A glycine, with no side chain to cover it, lies midway along a target helix, between hydrophobic residues on one side and a cysteine and lysines on the other. The target is the pentacotripeptide-repeat region of a PRORP domain-containing protein from Malpighiales, and the binder is a helical miniprotein of 63 residues. All structures and binding effects described here are computed, not measured.

Target sequence: MQKSAVKPNLVVYTILIDGMCKCGKLKDAKVLFSRLTVEGFQPDVHTYTVLIGGICKEGYLIEALKLFRKMEEDGCTPNACSYNVIIQGFLQHKDTSTAMQLICEMVNRGFSTDAATRTMLLDLPPMMVVPLLKICQGSVTTIKM

Starting binder: NSSEEEMSEEEYEEAMEFAKKHRDVLKKAVEKILKSDEDVSIDDLIKFVHNLAKKLAEEEKKQ

This is the structural model for those sequences.
Amino acid sequence: MQKSAVKPNLVVYTILIDGMCKCGKLKDAKVLFSRLTVEGFQPDVHTYTVLIGGICKEGYLIEALKLFRKMEEDGCTPNACSYNVIIQGFLQHKDTSTAMQLICEMVNRGFSTDAATRTMLLDLPPMMVVPLLKICQGSVTTIKM
Amino acid sequence: NSSEEEMSEEEYEEAMEFAKKHRDVLKKAVEKILKSDEDVSIDDLIKFVHNLAKKLAEEEKKQ
């Protein structure tokens, strides 16, 4: 048996974190995320986004939003993928008010919703959709919503 | 003997670039291992991902 010089990098950690989130092992995913930073790696937008998605999947929406803001505080600027993931989390768990606030924020930063987010918005009762369309009418077409 | 079990720095970096390319395949393989209810350590998972990424890179070069 030989211990090689090969050591994990950010891509490997991100793959493992994503797999654990997908398998309902959120606690283990958080341990890996902490281990990544203790080993001196800086999480990138991909790594944060994967963990945020896992937290959202389990319904811990407040924790997910805190991690999203921590990503910004740590100098890792959210991208379109980051926004779509957390917005979908809030929509899936019926917090449309927070989702709408995040959509406005994302649009003001020049990003657009993806197809999955738009599908979720179209599946909402019309009374929930009309306020969202009005919020975005100055910057985003109805097609993007 | 060491060359079989040891990756050069260049081979390591190539494997990691191909891990980015084959992310979905590697994720599905990790998911299968985690669902198998085997007691797999994090270190073994890391080695598994590196070796699979290396195999995928080698197969792609043959194409």
């Amino acid at each position: 048996m030989q211990k090689s010089a090969v050591k994990p990098n950010l891509v490997v950690y991100t793959i493992l974190i994503d797999g654990m989130c997908k398998c309902g092992k959120l606690k283990d995913a958080k341990v890996l995320f902490s281990r990544l930073t203790v080993e001196g790696f800086q999480p990138d937008v991909h790594t944060y986004t994967v963990l945020i998605g896992g937290i959202c999947k389990e319904g811990y929406l407040i924790e997910a939003l805190k991690l999203f803001r921590k990503m910004e505080e740590d100098g890792c600027t959210p991208n379109a993928c980051s926004y779509n993931v957390i917005i979908q989390g809030f929509l899936q768990h019926k917090d449309t008010s927070t989702a709408m606030q995040l959509i406005c924020e994302m649009v003001n930063r020049g990003f657009s919703t993806d197809a999955a987010t738009r599908t979720m918005l179209l599946d909402l009762p019309p009374m929930m959709v009309v306020p969202l369309l009005k919020i975005c009418q100055g910057s985003v077409t109805t097609i993007k919503m | 003997n060491s060359s079989e079990e040891e990756m050069s720095e260049e081979e390591y970096e190539e494997a990691m670039e191909f891990a980015k390319k084959h992310r979905d395949v590697l994720k599905k393989a990790v998911e299968k291992i985690l669902k198998s209810d085997e007691d797999v350590s994090i270190d073994d998972l890391i080695k598994f991902v590196h070796n699979l990424a290396k195999k995928l890179a080698e197969e792609e070069k043959k194409q």

Each variant mutates the binder and is compared with the working design, the best so far. The starting binder fills that role first, although the model cannot place it reliably on the target.

## Variant 1: Leu34→Asn

Per the model, Leu34→Asn probably lowers affinity for the target. Neither version docks reliably, so contacts offer no explanation, though asparagine is generally less suited than leucine to a helix such as the binder's second.

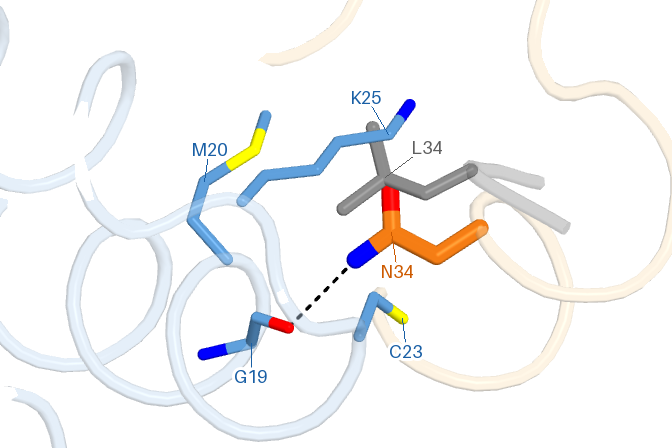
Leu34→Asn near target Gly19, Met20, Cys23 and Lys25, with the old side chain in gray, the new in orange and target residues in blue. Each close-up shows one of several predicted models, with close polar atoms joined by dashes; a bond that most other predictions lack is treated as absent in the text.

## Variant 2: Leu34→Val and Val49→Pro

For Leu34→Val with Val49→Pro, the prediction is weaker binding. The binder still finds no settled position. Valine favors helices less than leucine, and proline may disrupt the third helix, but their effects cannot be separated.

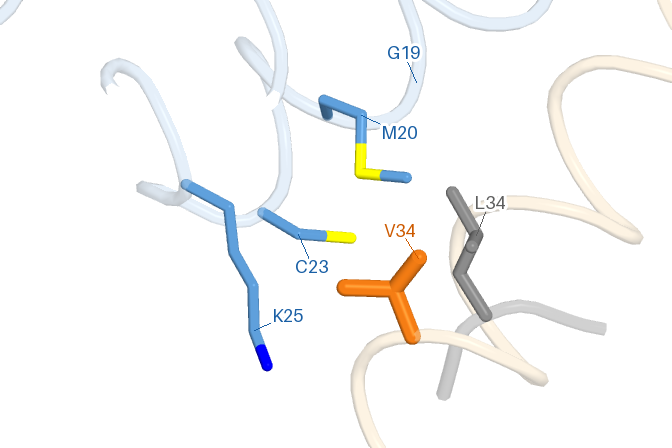
Leu34→Val near target Gly19, Met20, Cys23 and Lys25.

## Variant 3: Ile46→Val

With Ile46→Val, the binder is expected to hold the target about as firmly. The shorter third-helix side chain now has a modelled position, against target Pro8 and Leu16, but this brings no clear gain and the starting design stays.

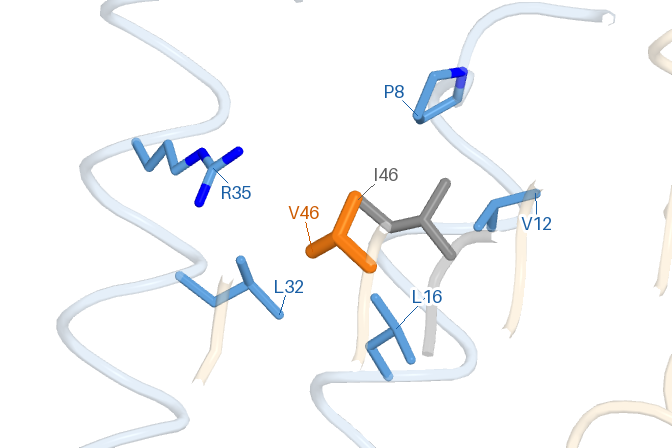
Ile46→Val near target Pro8, Val12, Leu16, Leu32 and Arg35.

## Variant 4: Lys27→Ala

The model indicates that Lys27→Ala probably raises affinity greatly. The previously unplaced binder now docks, with Ala27 of its second helix against target Asp18 and Lys22. A plausible reading is that a methyl group lets the helices approach closely, whereas a long, positive lysine crowds the site and repels target Lys22. This becomes the working design.

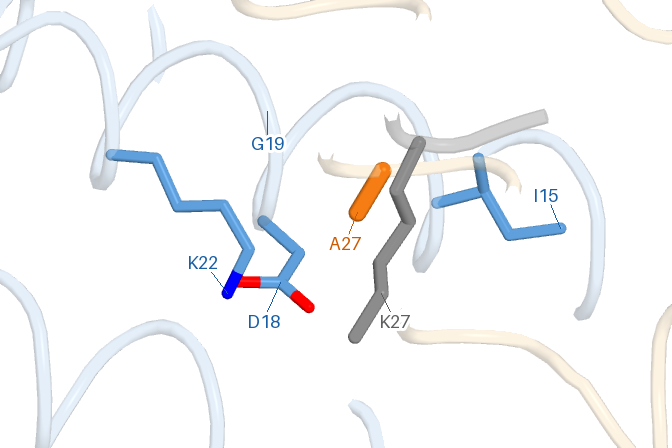
Lys27→Ala near target Ile15, Asp18, Gly19 and Lys22.

## Variant 5: Glu31→Leu

Glu31→Leu is predicted to be much worse. Glu31, one turn beyond Ala27, rests on target Lys22 and Cys23; leucine keeps Lys22 but trades Cys23 for Gly19. The binder's Asp24 loses its salt bridge to target Lys22, and Ala27 leaves target Asp18. New contacts, from Leu34 to target Gly19 and from the Glu38 backbone to target Lys25, apparently do not compensate.

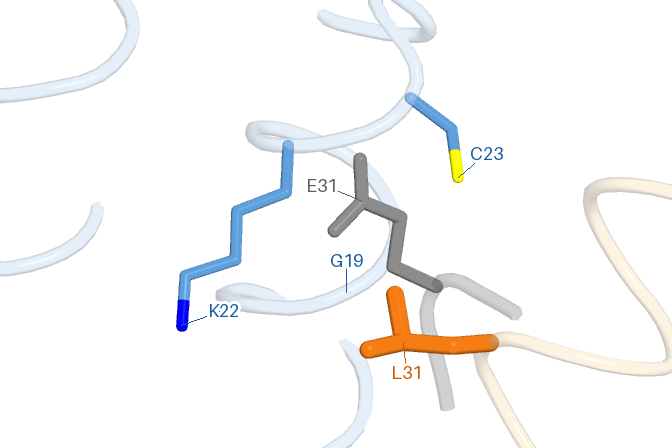
Glu31→Leu near target Gly19, Lys22 and Cys23.

## Variant 6: Glu31→Phe

With Glu31→Phe, the modelled grip is about the same, and the working design stands. The ring covers target Lys22 and Cys23, as glutamate does. Since phenylalanine is uncharged, reaching both residues seems to matter more here than negative charge.

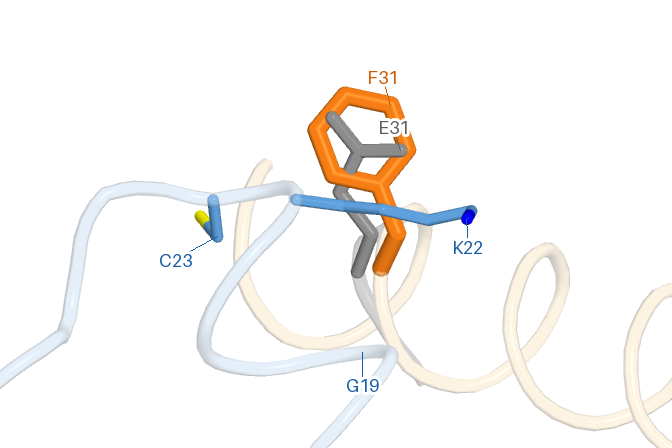
Glu31→Phe near target Gly19, Lys22 and Cys23.

## Variant 7: Ala19→His and Glu31→Asp

Together, Ala19→His and Glu31→Asp probably lower affinity sharply, according to the model. In the first helix, Ala19 only grazes target Val11 and Ile15, whereas histidine hydrogen-bonds to target Asn9 and presses on Val11 and Val12. The shorter Asp31 loses target Lys22 and merely brushes Gly19 and Cys23. The binder shifts, pulling Met16 off target Val12 and Ala27 off target Asp18. Either mutation could be responsible.

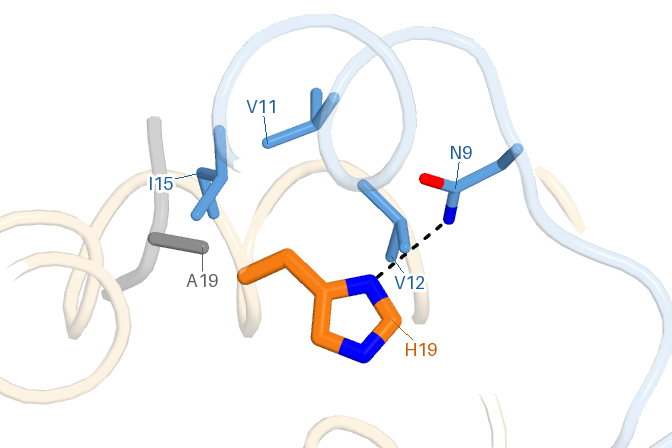
Ala19→His near target Asn9, Val11, Val12 and Ile15.

## Variant 8: Val30→Phe

The computed verdict on Val30→Phe is far weaker binding. Val30, in the second helix, fits against target Leu16 and Gly19; with phenylalanine, reliable docking disappears. A glycine lets a neighboring helix come very close, which probably leaves no room for a ring.

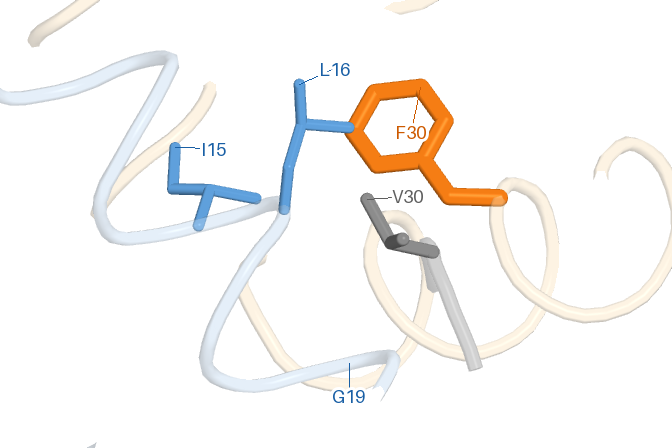
Val30→Phe near target Ile15, Leu16 and Gly19.

## Variant 9: Tyr12→Trp and Ala27→Leu

With Tyr12→Trp and Ala27→Leu, the binder is predicted to hold much less firmly. Tyr12, in the first helix, skims target Lys7 and Asn9, while tryptophan lies on Pro8. Leu27 keeps alanine's partners, target Asp18 and Lys22. Met16 and Ile46 gain contacts with target Pro8 and Tyr13, respectively, but Val30 leaves target Gly19 and the Asp24 salt bridge breaks. Leucine may wedge the helices apart, although tryptophan could share the blame.

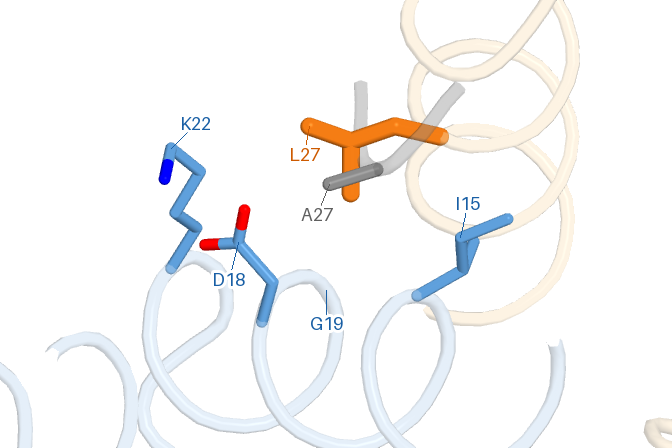
Ala27→Leu near target Ile15, Asp18, Gly19 and Lys22.

## Variant 10: Ile42→Val

In the model, Ile42→Val probably leaves affinity unchanged, and it is not kept. This third-helix residue lightly touches target Leu16, Met20 and Arg35, and valine adds a glancing contact with Leu32. Such loose packing may explain why a methyl group is dispensable.

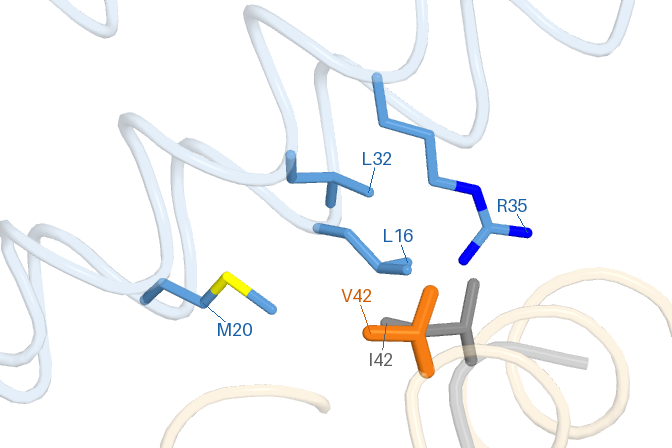
Ile42→Val near target Leu16, Met20, Leu32 and Arg35.

## Variant 11: Lys28→Glu

For Lys28→Glu, the prediction is no real difference, so lysine stays. Lys28, in the second helix, leans on target Lys22, while glutamate finds no lasting partner. Asp24 loses both its salt bridge to target Lys22 and its unfavorable closeness to target Asp18. These changes may offset each other, and the bridge does not appear essential.

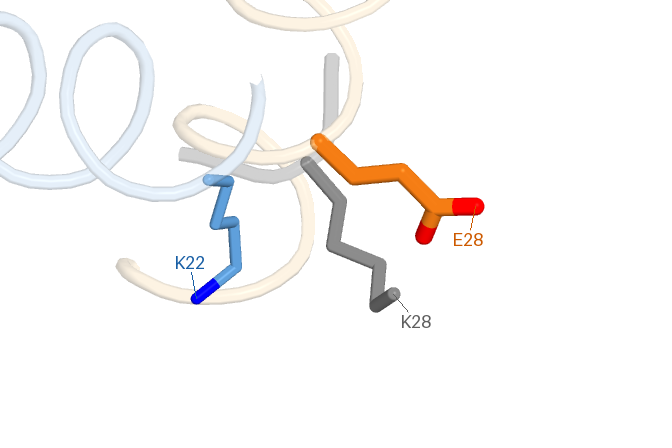
Lys28→Glu near target Lys22.

## Variant 12: Ala27→Pro

With Ala27→Pro, the modelled hold is far weaker. Proline retains target Asp18 and Lys22 and adds Ile15, and Tyr12 gains a hydrogen bond to target Asn9. However, Arg23 loses target Ile15 and the Asp24 bridge breaks. Proline lacks the amide hydrogen needed for helical hydrogen bonding, so position 27 seems to need helix compatibility as well as small size.

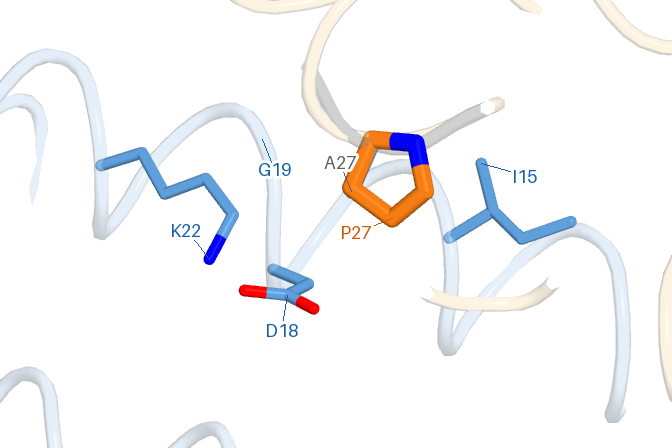
Ala27→Pro near target Ile15, Asp18, Gly19 and Lys22.

## Variant 13: Glu5→Asp and Glu38→Pro

The model suggests that Glu5→Asp with Glu38→Pro boosts affinity. Both positions lie in loops and make no steady target contact before or after, so contacts do not explain the gain. Proline might stiffen the link between the second and third helices, but neither mutation is tested alone. Both enter the working design.

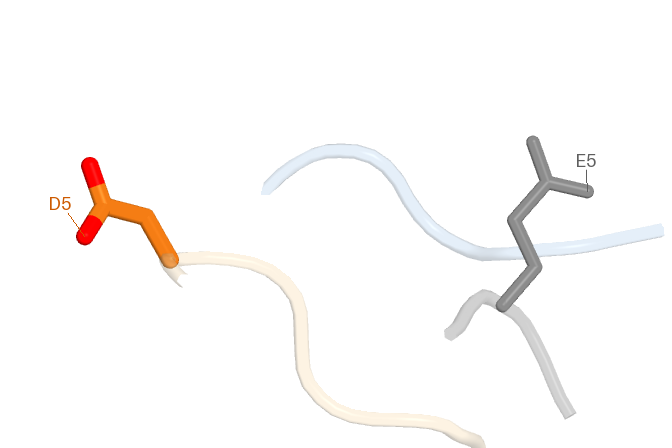
Glu5→Asp, with the old binder laid onto the new pose and no target residue close enough to draw.

## Variant 14: Glu4→Ile and Glu6→Asn

Glu4→Ile with Glu6→Asn is predicted to make little difference. In the binder's N-terminal loop, isoleucine reaches target Val6, where glutamate had no stable partner, while Asn6 gives up a faint contact with target Lys3. His50 also gains target Val12. The extra packing yields no net benefit, and neither mutation is kept.

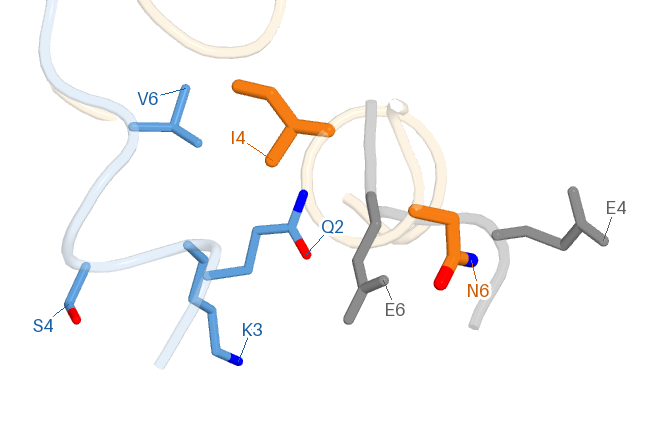
Glu4→Ile and Glu6→Asn near target Gln2, Lys3, Ser4 and Val6.

## Variant 15: Lys20→Phe

With Lys20→Phe, the binder is expected to hold less firmly. Both side chains rest on target Val11 from the first helix. Ile46 and His50 gain target Val12, while the Asp24 bridge is lost. That loss is tolerated in variant 11, so the contacts do not fully explain the decline; a flexible, charged side chain may simply suit this spot better.

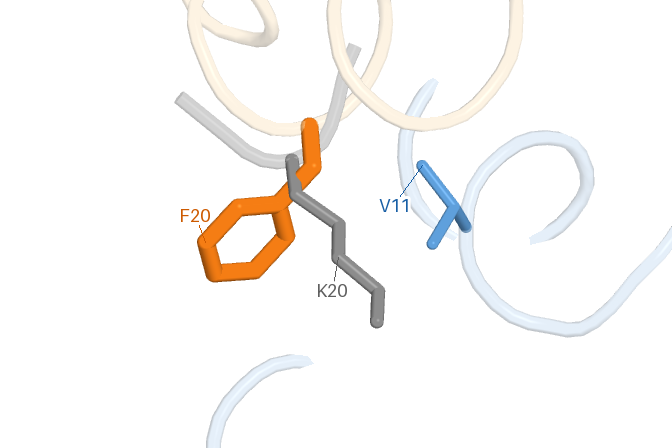
Lys20→Phe near target Val11.

## Variant 16: Glu6→Asn and Met7→Leu

Per the model, Glu6→Asn with Met7→Leu probably lowers affinity. Both loop residues lose their slight contact with target Lys3, though Ile46 gains target Val12. Asn6 also appears in the neutral variant 14, which casts suspicion on Leu7 without isolating it.

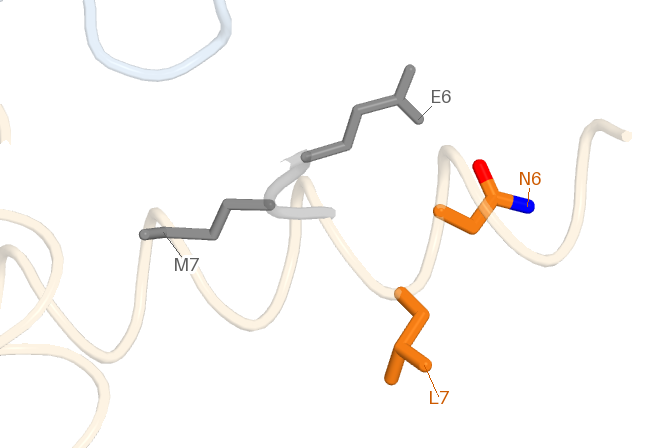
Glu6→Asn and Met7→Leu, with the old binder laid onto the new pose and no target residue close enough to draw.

## Variant 17: Ser8→Gln

The computed call on Ser8→Gln is worse. Serine makes no steady target contact, whereas glutamine grazes target Lys3, and Leu45 gains target Leu16. These additions do not explain the decline. Serine often caps the start of a helix, and glutamine may lose that role ahead of the first helix.

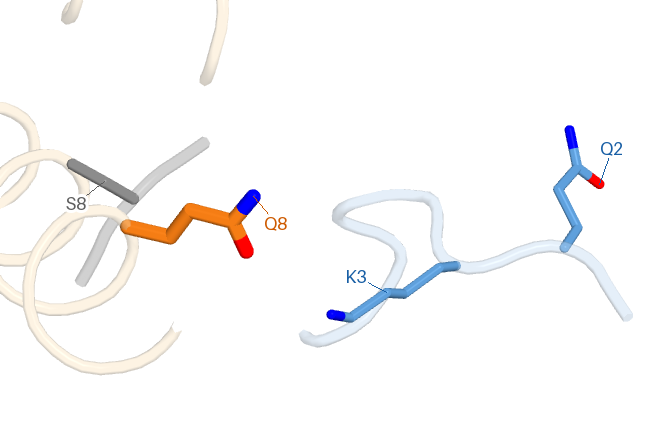
Ser8→Gln near target Gln2 and Lys3.

## What the target wants

The best design is variant 13, carrying Glu5→Asp, Lys27→Ala and Glu38→Pro. It docks confidently and is predicted to bind far better than the start.

Final binder: NSSEDEMSEEEYEEAMEFAKKHRDVLAKAVEKILKSDPDVSIDDLIKFVHNLAKKLAEEEKKQ

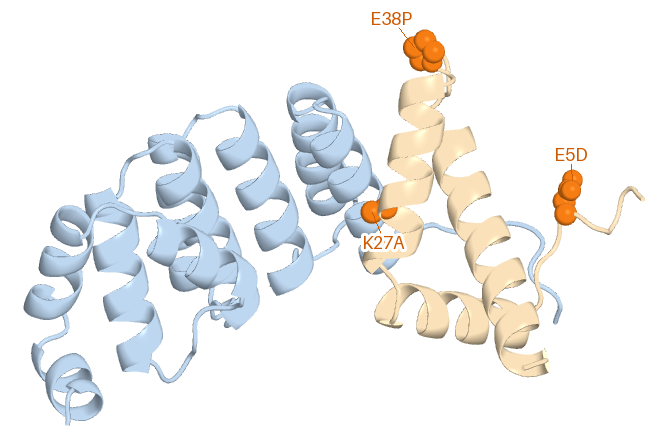
The final complex, with the target in pale blue, the binder in pale orange and side chains that differ from the start as orange spheres.

The predictions favor a binder whose second helix lies close against the target helix bearing Gly19. Position 27 wants a small, helix-forming residue, alanine, against target Asp18 and Lys22. Position 30 suits a compact hydrophobe, valine, over target Leu16 and Gly19. Position 31 appears to need a side chain spanning target Lys22 and Cys23, either glutamate or phenylalanine. Alongside them, Arg23 and Leu26 cover target Ile15, and Leu34 meets target Met20, Cys23 and Lys25.

The flanking helices add mostly hydrophobic packing. Met16 and Val49 meet target Val12, Lys20 meets target Val11, and Ile42 and Ile46, where valine is tolerated, meet target Leu32 and Pro8, respectively. His50 lies on target Val6 and Lys7. The polar links are Tyr12 to target Asn9, Asp24 to target Lys22 and Asp43 to target Arg35.

The predictions also favor keeping Asp5 and Pro38 together and retaining Ser8. They disfavor lysine or proline at binder position 27, phenylalanine at 20 or 30, leucine at 31 and asparagine at 34. Added contacts at the edges do not make up for a disturbed fit around the target's glycine.